# Redesigning a minibinder along the edge of a SpoVT-AbrB strand

The target was a SpoVT-AbrB domain-containing protein from Alkalihalobacillus: MNQKKNNIVICNLINGTSVRIPKIIRTRLGISSGDEIVIKTNNKLDGLILFKSGGNTKENQVVLSEDGRIWIPVELRRQLQIEKGTDFEIHINNNHEITLKVIKIK

The starting design was an 80-residue minibinder: MSRESLPPYFVKFYFFIPSDTPDEEAIRKYLRLVEKHVRRYRKELESRGLRYRINYTLEKDPDSNEYYIQVTIRVVKPAQ

Predicted structure:
């Protein structure tokens, strides 16, 4: 029900392989190091959806590292055709899931 | 076997080691975290009377000098 414009937070693909989730987002969602995070591509194949795991699933799950990084499985990096230098818009959606949208440059 | 079917239990998760070319101490640290994490799954599956297999692999990321541990947990059919 928030009517104001979303603030856009940008994060980069660290080392071509991972993204650090900003501490403010981790705090807001109650996500801590060691949590299992489901990670999957969105339907448009222009980004990723991340959310805390509910258990038994065939989706990829990545454990949040001590420094707040989420490794992006190779399979997903290939599907999105992302590589070193990629940036993402990071948001929290209405279902309290993290969304990463690939920022196309040039 | 006339039990109500359960969904196949299959969980795959990755423990990312966030450093290039991790040394033995870093790898051992993450193996301990993996075991701690897996214990919860062992307890749940055993309490449900399910047989299971857990596989661990340590692999290098193809695009970096970083490593990850892939853990798969799969329920197997009960013995006759």
């Amino acid at each position: 029900m928030n009517q104001k414009k979303n603030n856009i937070v940008i994060c980069n693909l660290i080392n071509g392989t991972s993204v650090r989730i900003p501490k403010i987002i981790r705090t807001r969602l109650g996500i801590s190091s060691g949590d299992e995070i489901v990670i999957k591509t969105n339907n448009k194949l222009d980004g990723l959806i991340l959310f805390k795991s509910g258990g038994n699933t065939k989706e990829n799950q990545v454990v949040l590292s001590e420094d707040g990084r989420i490794w992006i499985p190779v399979e997903l990096r290939r599907q999105l055709q992302i590589e070193k230098g990629t940036d993402f818009e990071i948001h929290i959606n209405n279902n309290h899931e993290i969304t990463l949208k690939v920022i196309k440059i040039k | 076997m006339s039990r109500e079917s359960l969904p196949p239990y299959f969980v795959k998760f990755y423990f990312f080691i966030p450093s290039d070319t991790p040394d033995e101490e870093a790898i051992r640290k993450y193996l301990r975290l993996v075991e701690k994490h897996v214990r919860r799954y062992r307890k749940e599956l055993e309490s449900r009377g399910l047989r299971y297999r857990i596989n661990y692999t340590l692999e290098k990321d193809p695009d970096s000098n970083e490593y990850y541990i892939q853990v798969t947990i799969r329920v197997v059919k009960p013995a006759q």

The site centered on the target strand running from Q61 to V63, which paired with the binder's first strand through the backbones of binder K12 and Y14. On one side, binder Y14, F16 and Y68 gathered around target W71, while binder D61 and D63 reached a basic patch at target R77 and R78. On the other, the binder's helix met target E36.

Nothing was measured at the bench: all structures and effects on binding are model predictions. A script chose the substitutions, and each mutant was compared with the best design so far, called the working design.

## K29→Y, H37→Y, R40→H

With K29→Y, H37→Y and R40→H in its helix, the mutant came out behind in the prediction. Binder Y37 lay against target G34, E36 and V63, but its hydrogen bond went to the G34 backbone instead of E36. Binder H40 gave up arginine's salt bridge to E36, and position 29 stayed peripheral. Losing both polar links to that carboxylate may have hurt, though neither loss was tested alone.

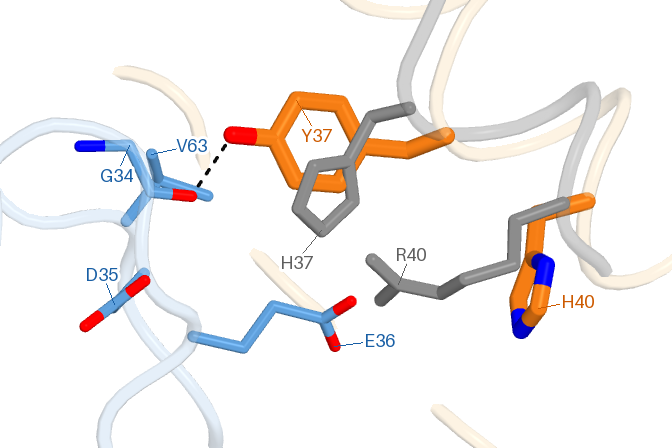
Binder H37→Y and R40→H near target G34, E36 and V63, with old side chains gray, new ones orange and target residues blue. Dashes in these pictures mark polar contacts in a single prediction; the discussion ignores those that don't recur across predictions.

## F13→L, F15→P, K29→E

F13→L and F15→P in the first strand, plus K29→E in the helix, made a far poorer predicted binder. Binder L13 still reached target Q61, but P15 hardly met target V63, and the backbone hydrogen bond from binder Y14 to V63 disappeared. Proline lacks an amide hydrogen and restricts the backbone, so it plausibly disturbed the strand pairing.

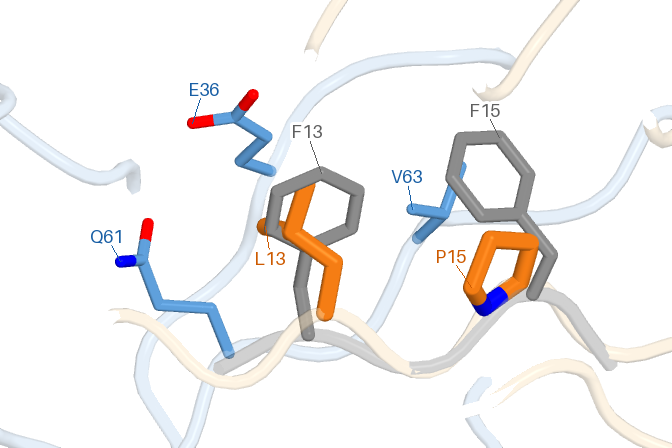
Binder F13→L and F15→P beside target E36, Q61 and V63.

## K12→L, F15→E, F16→L

The first-strand combination K12→L, F15→E and F16→L fell far behind in the prediction. Binder L12 kept the backbone bond to target Q61. However, binder F16 had covered target S18, R69 and W71, whereas leucine reached only W71, and binder E15 put a charge against hydrophobic target V63. Either mismatch could have contributed, as could binder E66 losing its hold on target N15 and T17.

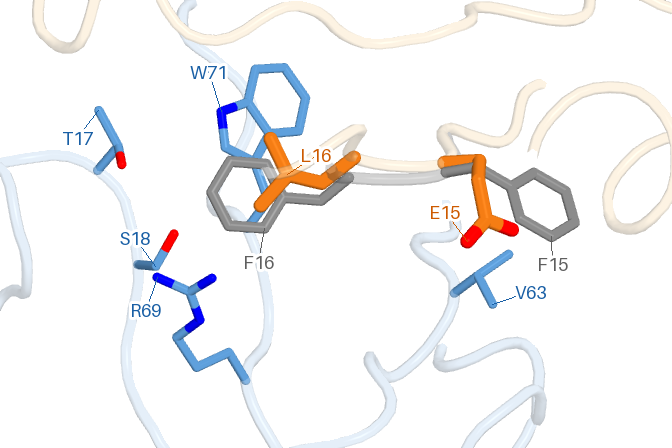
Binder F16→L and F15→E with target S18, V63, R69 and W71.

## F10→L, F15→P, E66→W

A much poorer predicted binder resulted from F10→L, F15→P and E66→W. Proline again coincided with a broken backbone bond between binder Y14 and target V63, and binder L10 lost the hydrogen bond to target N56. On the binder's third strand, W66 rested against target N15 without glutamate's hydrogen bonds or its salt bridge to target R69.

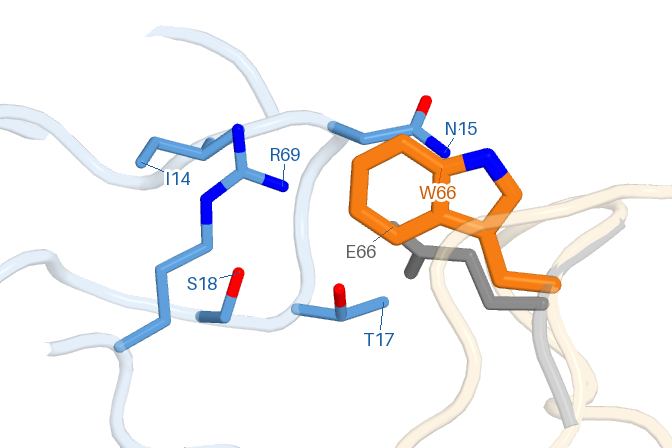
Binder E66→W near target N15, T17 and R69.

## V11→N, Y14→F, R40→H

V11→N, Y14→F and R40→H came out ahead in the prediction, and this mutant became the working design. In the first strand, binder V11 had only grazed the target. Asparagine settled against target G55 and hydrogen-bonded to Q61 and the N56 backbone, suggesting that an amide suited this polar patch. Its binder neighbors F10 and K12 gained hydrogen bonds to target T57 and N60, respectively.

Binder F14 preserved the strand pairing and the packing against target V62, W71 and P73, and added N60. Binder H40 again gave up the salt bridge to target E36, which was therefore dispensable in this combination.

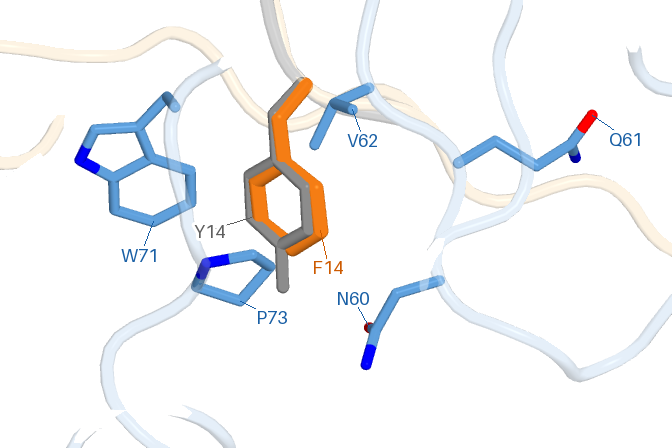
Binder Y14→F among target N60, Q61, V62, W71 and P73.

## F16→P, K29→R, I73→V

The mutant carrying F16→P, K29→R and I73→V was a poorer predicted binder. Binder positions 29 and 73 had no lasting target contact before or after, which points toward position 16. Proline there kept target W71 but lost S18 and R69, and binder D20 and E66 shed contacts around target N15 and T17.

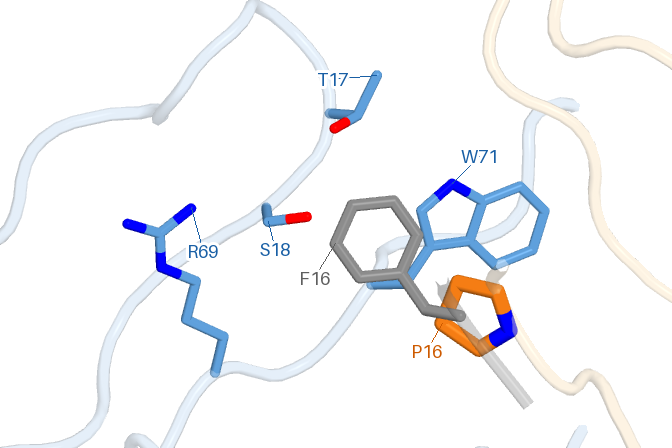
Binder F16→P beside target S18, R69 and W71.

## F10→S, D20→R, P62→I

The prediction put F10→S, D20→R and P62→I far behind. Binder S10 hydrogen-bonded to target Q61 but abandoned the target's N56–K58 loop, and binder Y9 and N11 lost contacts there too. In the binder's loops, R20 lost the hydrogen bond to target N15, and I62 no longer sat against target V74. The cost may have been spread across these patches.

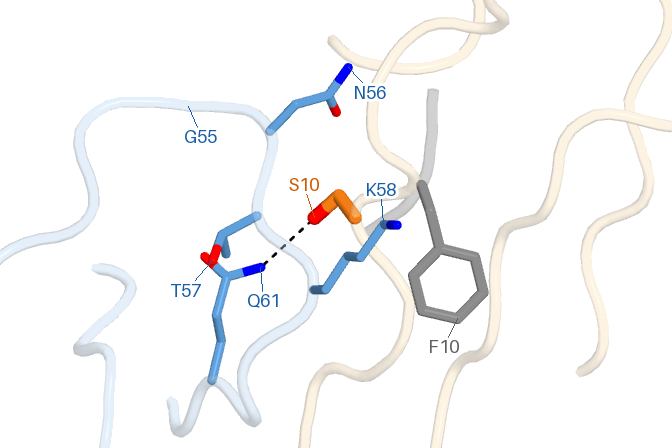
Binder F10→S near target N56, T57, K58 and Q61.

## F13→H, F14→L, E66→H

Together, F13→H, F14→L and E66→H gave a far poorer predicted binder. Binder L14 touched the same residues as phenylalanine but lost the backbone bond to target V63, so a ring may hold the strand in place better. Binder H13 traded packing against target Q61 and V63 for a hydrogen bond to E36, and binder H66 kept none of glutamate's contacts.

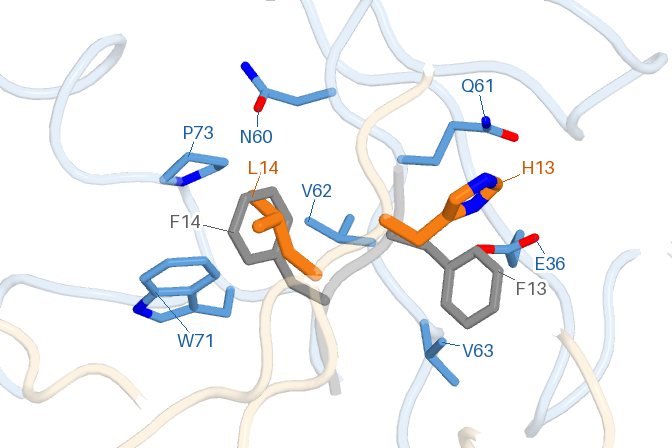
Binder F14→L and F13→H with target E36, Q61, V62, V63 and W71.

## Y9→E, F14→Y, F16→N

Y9→E, F14→Y and F16→N landed far behind in the prediction. Restoring tyrosine at binder position 14 left its contacts intact, making the other substitutions likelier causes. Binder E9 let go of target N56, neighboring F10 came off the same loop, and binder N16 retained only target W71. Smaller polar side chains apparently replaced those rings poorly.

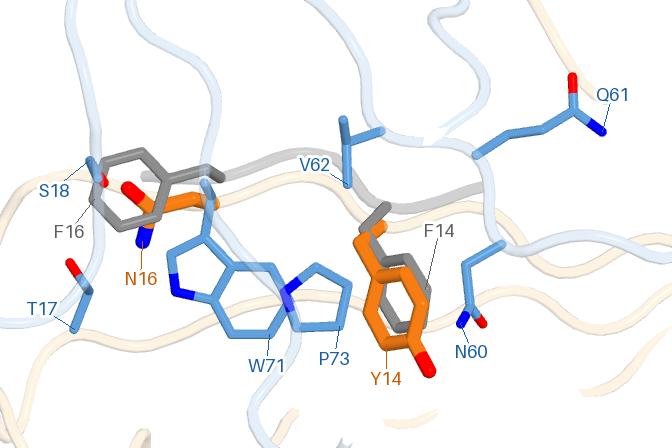
Binder F14→Y and F16→N near target S18, V62, W71 and P73.

## F10→E, K12→Y, D63→R

With F10→E, K12→Y and D63→R, the design was a much poorer predicted binder. It adopted a different pose, its first strand pairing with target N6 and I8. Binder D63 had formed salt bridges with target R77 and R78, whereas R63 ended up against target I24. Charge repulsion may have disfavored the original pose, although the strand substitutions could also have moved it.

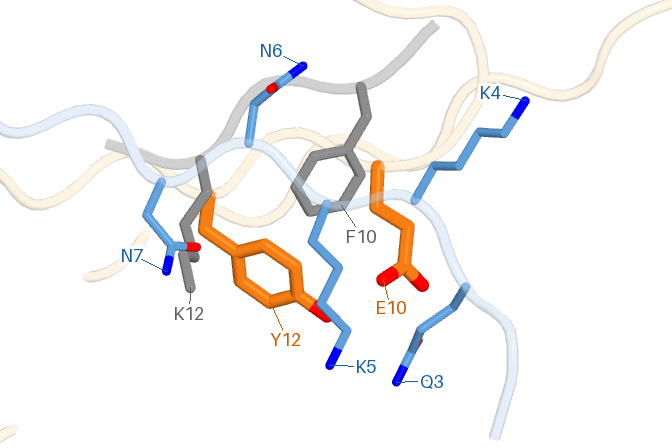
Binder K12→Y and F10→E near target K5, N6 and N7, with the old binder overlaid on the new pose.

## F13→Q, Y41→F, D63→E

F13→Q, Y41→F and D63→E trailed by a wide margin in the prediction. Binder E63 kept its charge yet left target R77 and R78 for T17, suggesting that side-chain length mattered in this loop. Without a hydroxyl, binder F41 lost the helix's tyrosine bond to target E36. Binder Q13 gained a hydrogen bond to E36 but lost V63, and binder F10 detached from the target loop.

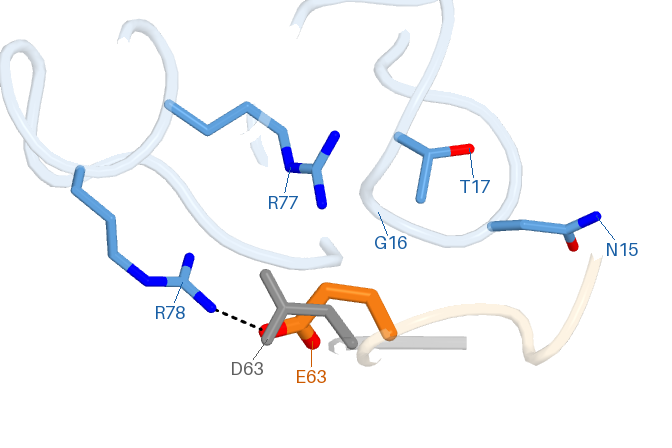
Binder D63→E with target T17, R77 and R78.

## F13→Y, F15→Y, P18→L

Introducing F13→Y, F15→Y and P18→L produced a far poorer predicted binder. The strand slipped: binder Y13 now paired with target Q61, and binder Y15 took F14's former place against target V62, W71 and P73. Binder Y9 and F10 lost loop contacts, while L18 stayed clear of the target. The added hydroxyls may have favored this shifted alignment.

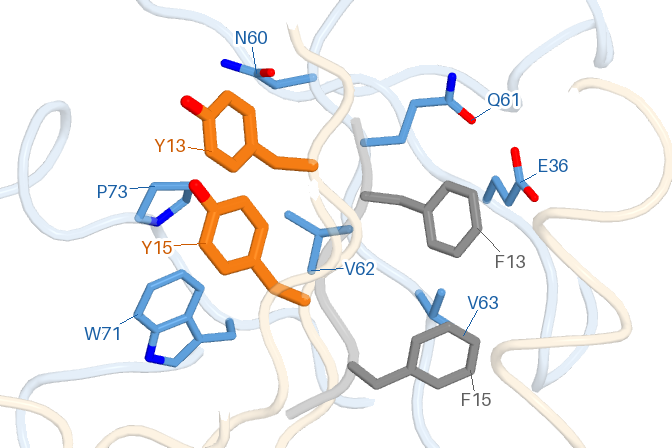
Binder F15→Y and F13→Y along target Q61, V62, V63, W71 and P73.

## Y9→F, S64→N, Y68→Q

The Y9→F, S64→N and Y68→Q mutant came out far behind in the prediction. In a binder loop, N64 gained hydrogen bonds to target N15 and T17. Meanwhile, binder F9 lost target N56, third-strand Q68 lost target W71, and binder F14 lost target P73. The new bonds apparently could not make up for the thinner packing.

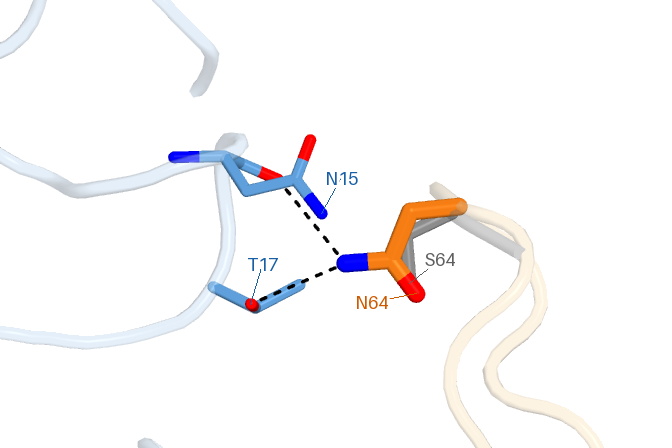
Binder S64→N beside target N15 and T17.

## N11→G, H37→D, S64→I

N11→G, H37→D and S64→I yielded a much poorer predicted binder. No reliable pose emerged, so there were no new contacts to interpret. Glycine removed the binder's amide side chain near target N56 and Q61, and aspartate introduced a negative charge where histidine had bonded to target E36. Both are plausible liabilities.

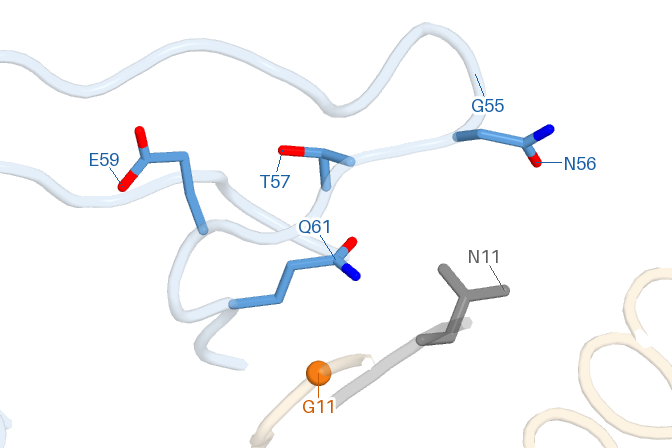
Binder N11→G with target G55, N56, T57 and Q61.

## P8→G, F10→Y, F13→I

P8→G, F10→Y and F13→I made a better predicted binder, and all three were carried into the working design. Binder G8 remained marginal, and Y10 kept phenylalanine's contacts with target N56, T57 and K58. Binder I13 held target E36 and Q61 but released V63, which binder H37 picked up along with a hydrogen bond to the target G34 backbone.

Isoleucine favors strands and may also have made room for the helix. Still, binder D20 and E66 lost contacts around target N15 and T17, and the contacts alone do not clearly explain the gain.

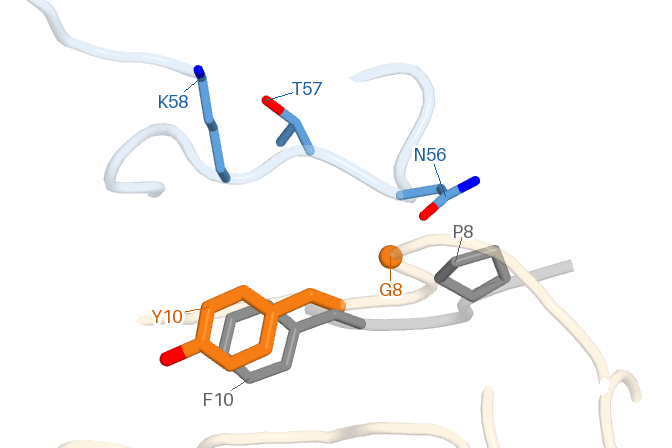
Binder F10→Y and P8→G beside target N56, T57 and K58.

## F16→P, H40→R, Y41→K

The prediction placed F16→P, H40→R and Y41→K behind the working design. Binder K41 replaced tyrosine's hydrogen bond and packing with a salt bridge to target E36, which binder R40 only brushed. Binder P16 still touched target W71, but binder Y10 and N11 lost hydrogen bonds to the target loop. Proline may have unsettled the strand, and the added positive charge did not rescue the mutant.

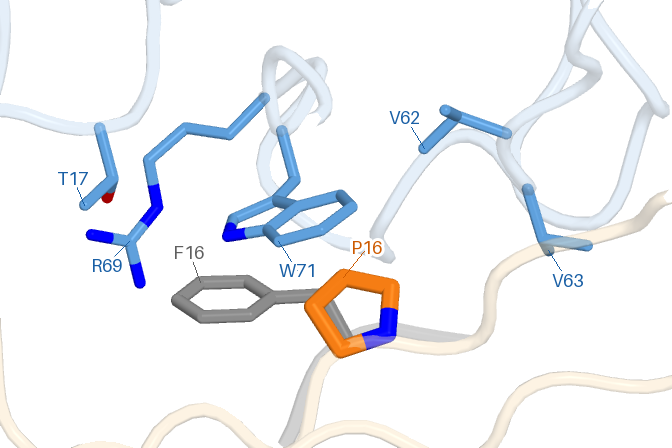
Binder F16→P near target V63, R69 and W71.

## R3→Q, K29→R, E59→L

R3→Q, K29→R and E59→L came out about level in the prediction and were not kept. Binder positions 3, in a loop, and 59, in the second strand, made no persistent target contact. In the working design, binder K29 had a salt bridge to target E66, which arginine lost at no evident net cost.

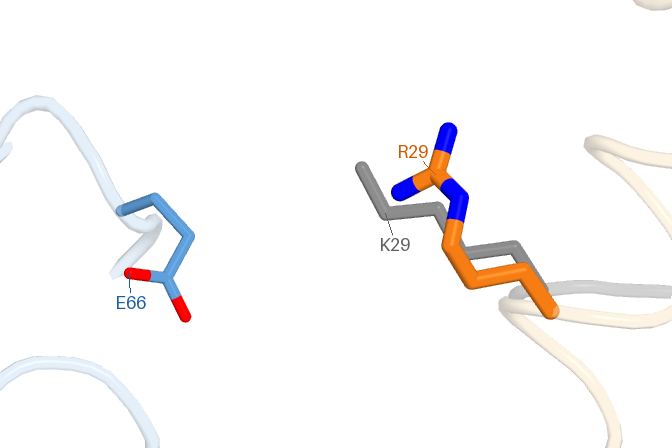
Binder K29→R near target E66.

## E24→P, K29→R, N55→S

The prediction was essentially unchanged by E24→P, K29→R and N55→S, so the working design stood. Binder positions 24, in the helix, and 55, in the second strand, stayed off the interface. The salt bridge to target E66 vanished again, reinforcing the impression that it contributed little.

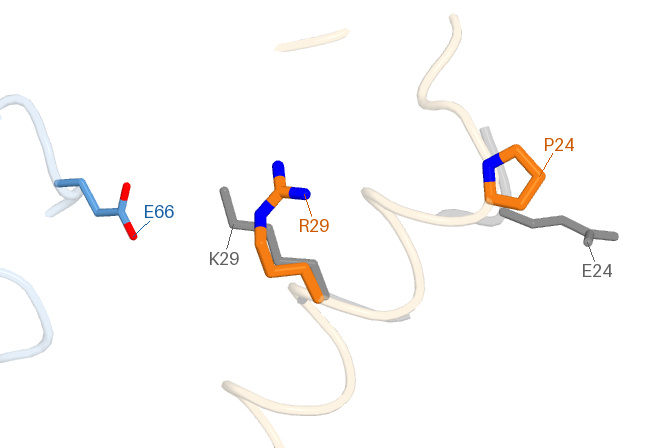
Binder K29→R and E24→P with target E66.

## The resulting design

The best design was the P8→G, F10→Y and F13→I mutant, which also inherited V11→N, Y14→F and R40→H. It was a better predicted binder than the start, with a confidently modelled interface.

Its sequence was: MSRESLPGYYNKIFFFIPSDTPDEEAIRKYLRLVEKHVRHYRKELESRGLRYRINYTLEKDPDSNEYYIQVTIRVVKPAQ

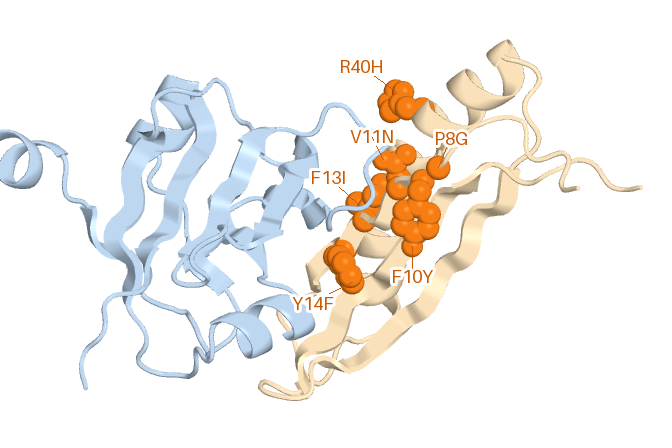
The final complex, with the target pale blue, the binder pale orange and side chains that differ from the start as orange spheres.

## What this target wants from a binder

Because substitutions came in groups, preferences at single positions are inferences. Above all, the predictions favored an intact strand pairing, with binder positions 12 and 14 bonded to the backbone of target Q61 and V63. Around it, they favored aromatic rings at binder 14, 16 and 68 against target W71, and nonpolar side chains at binder 13 and 15, such as isoleucine and phenylalanine.

At the target's G55–K58 loop, they favored tyrosine at binder 9, an aromatic ring at 10 and asparagine at 11. Binder H37 and Y41 suited target E36 by combining hydrogen bonds with packing. Short acidic side chains at binder 61 and 63 matched target R77 and R78, and glutamate at binder 66 was retained beside target N15.

The predictions disfavored mutants with proline in the pairing strand, smaller replacements for the rings around target W71, an acid facing target E36, or a longer or positive side chain at binder 63. New hydrogen bonds elsewhere did not rescue designs that gave up strand pairing or the aromatic packing around target W71.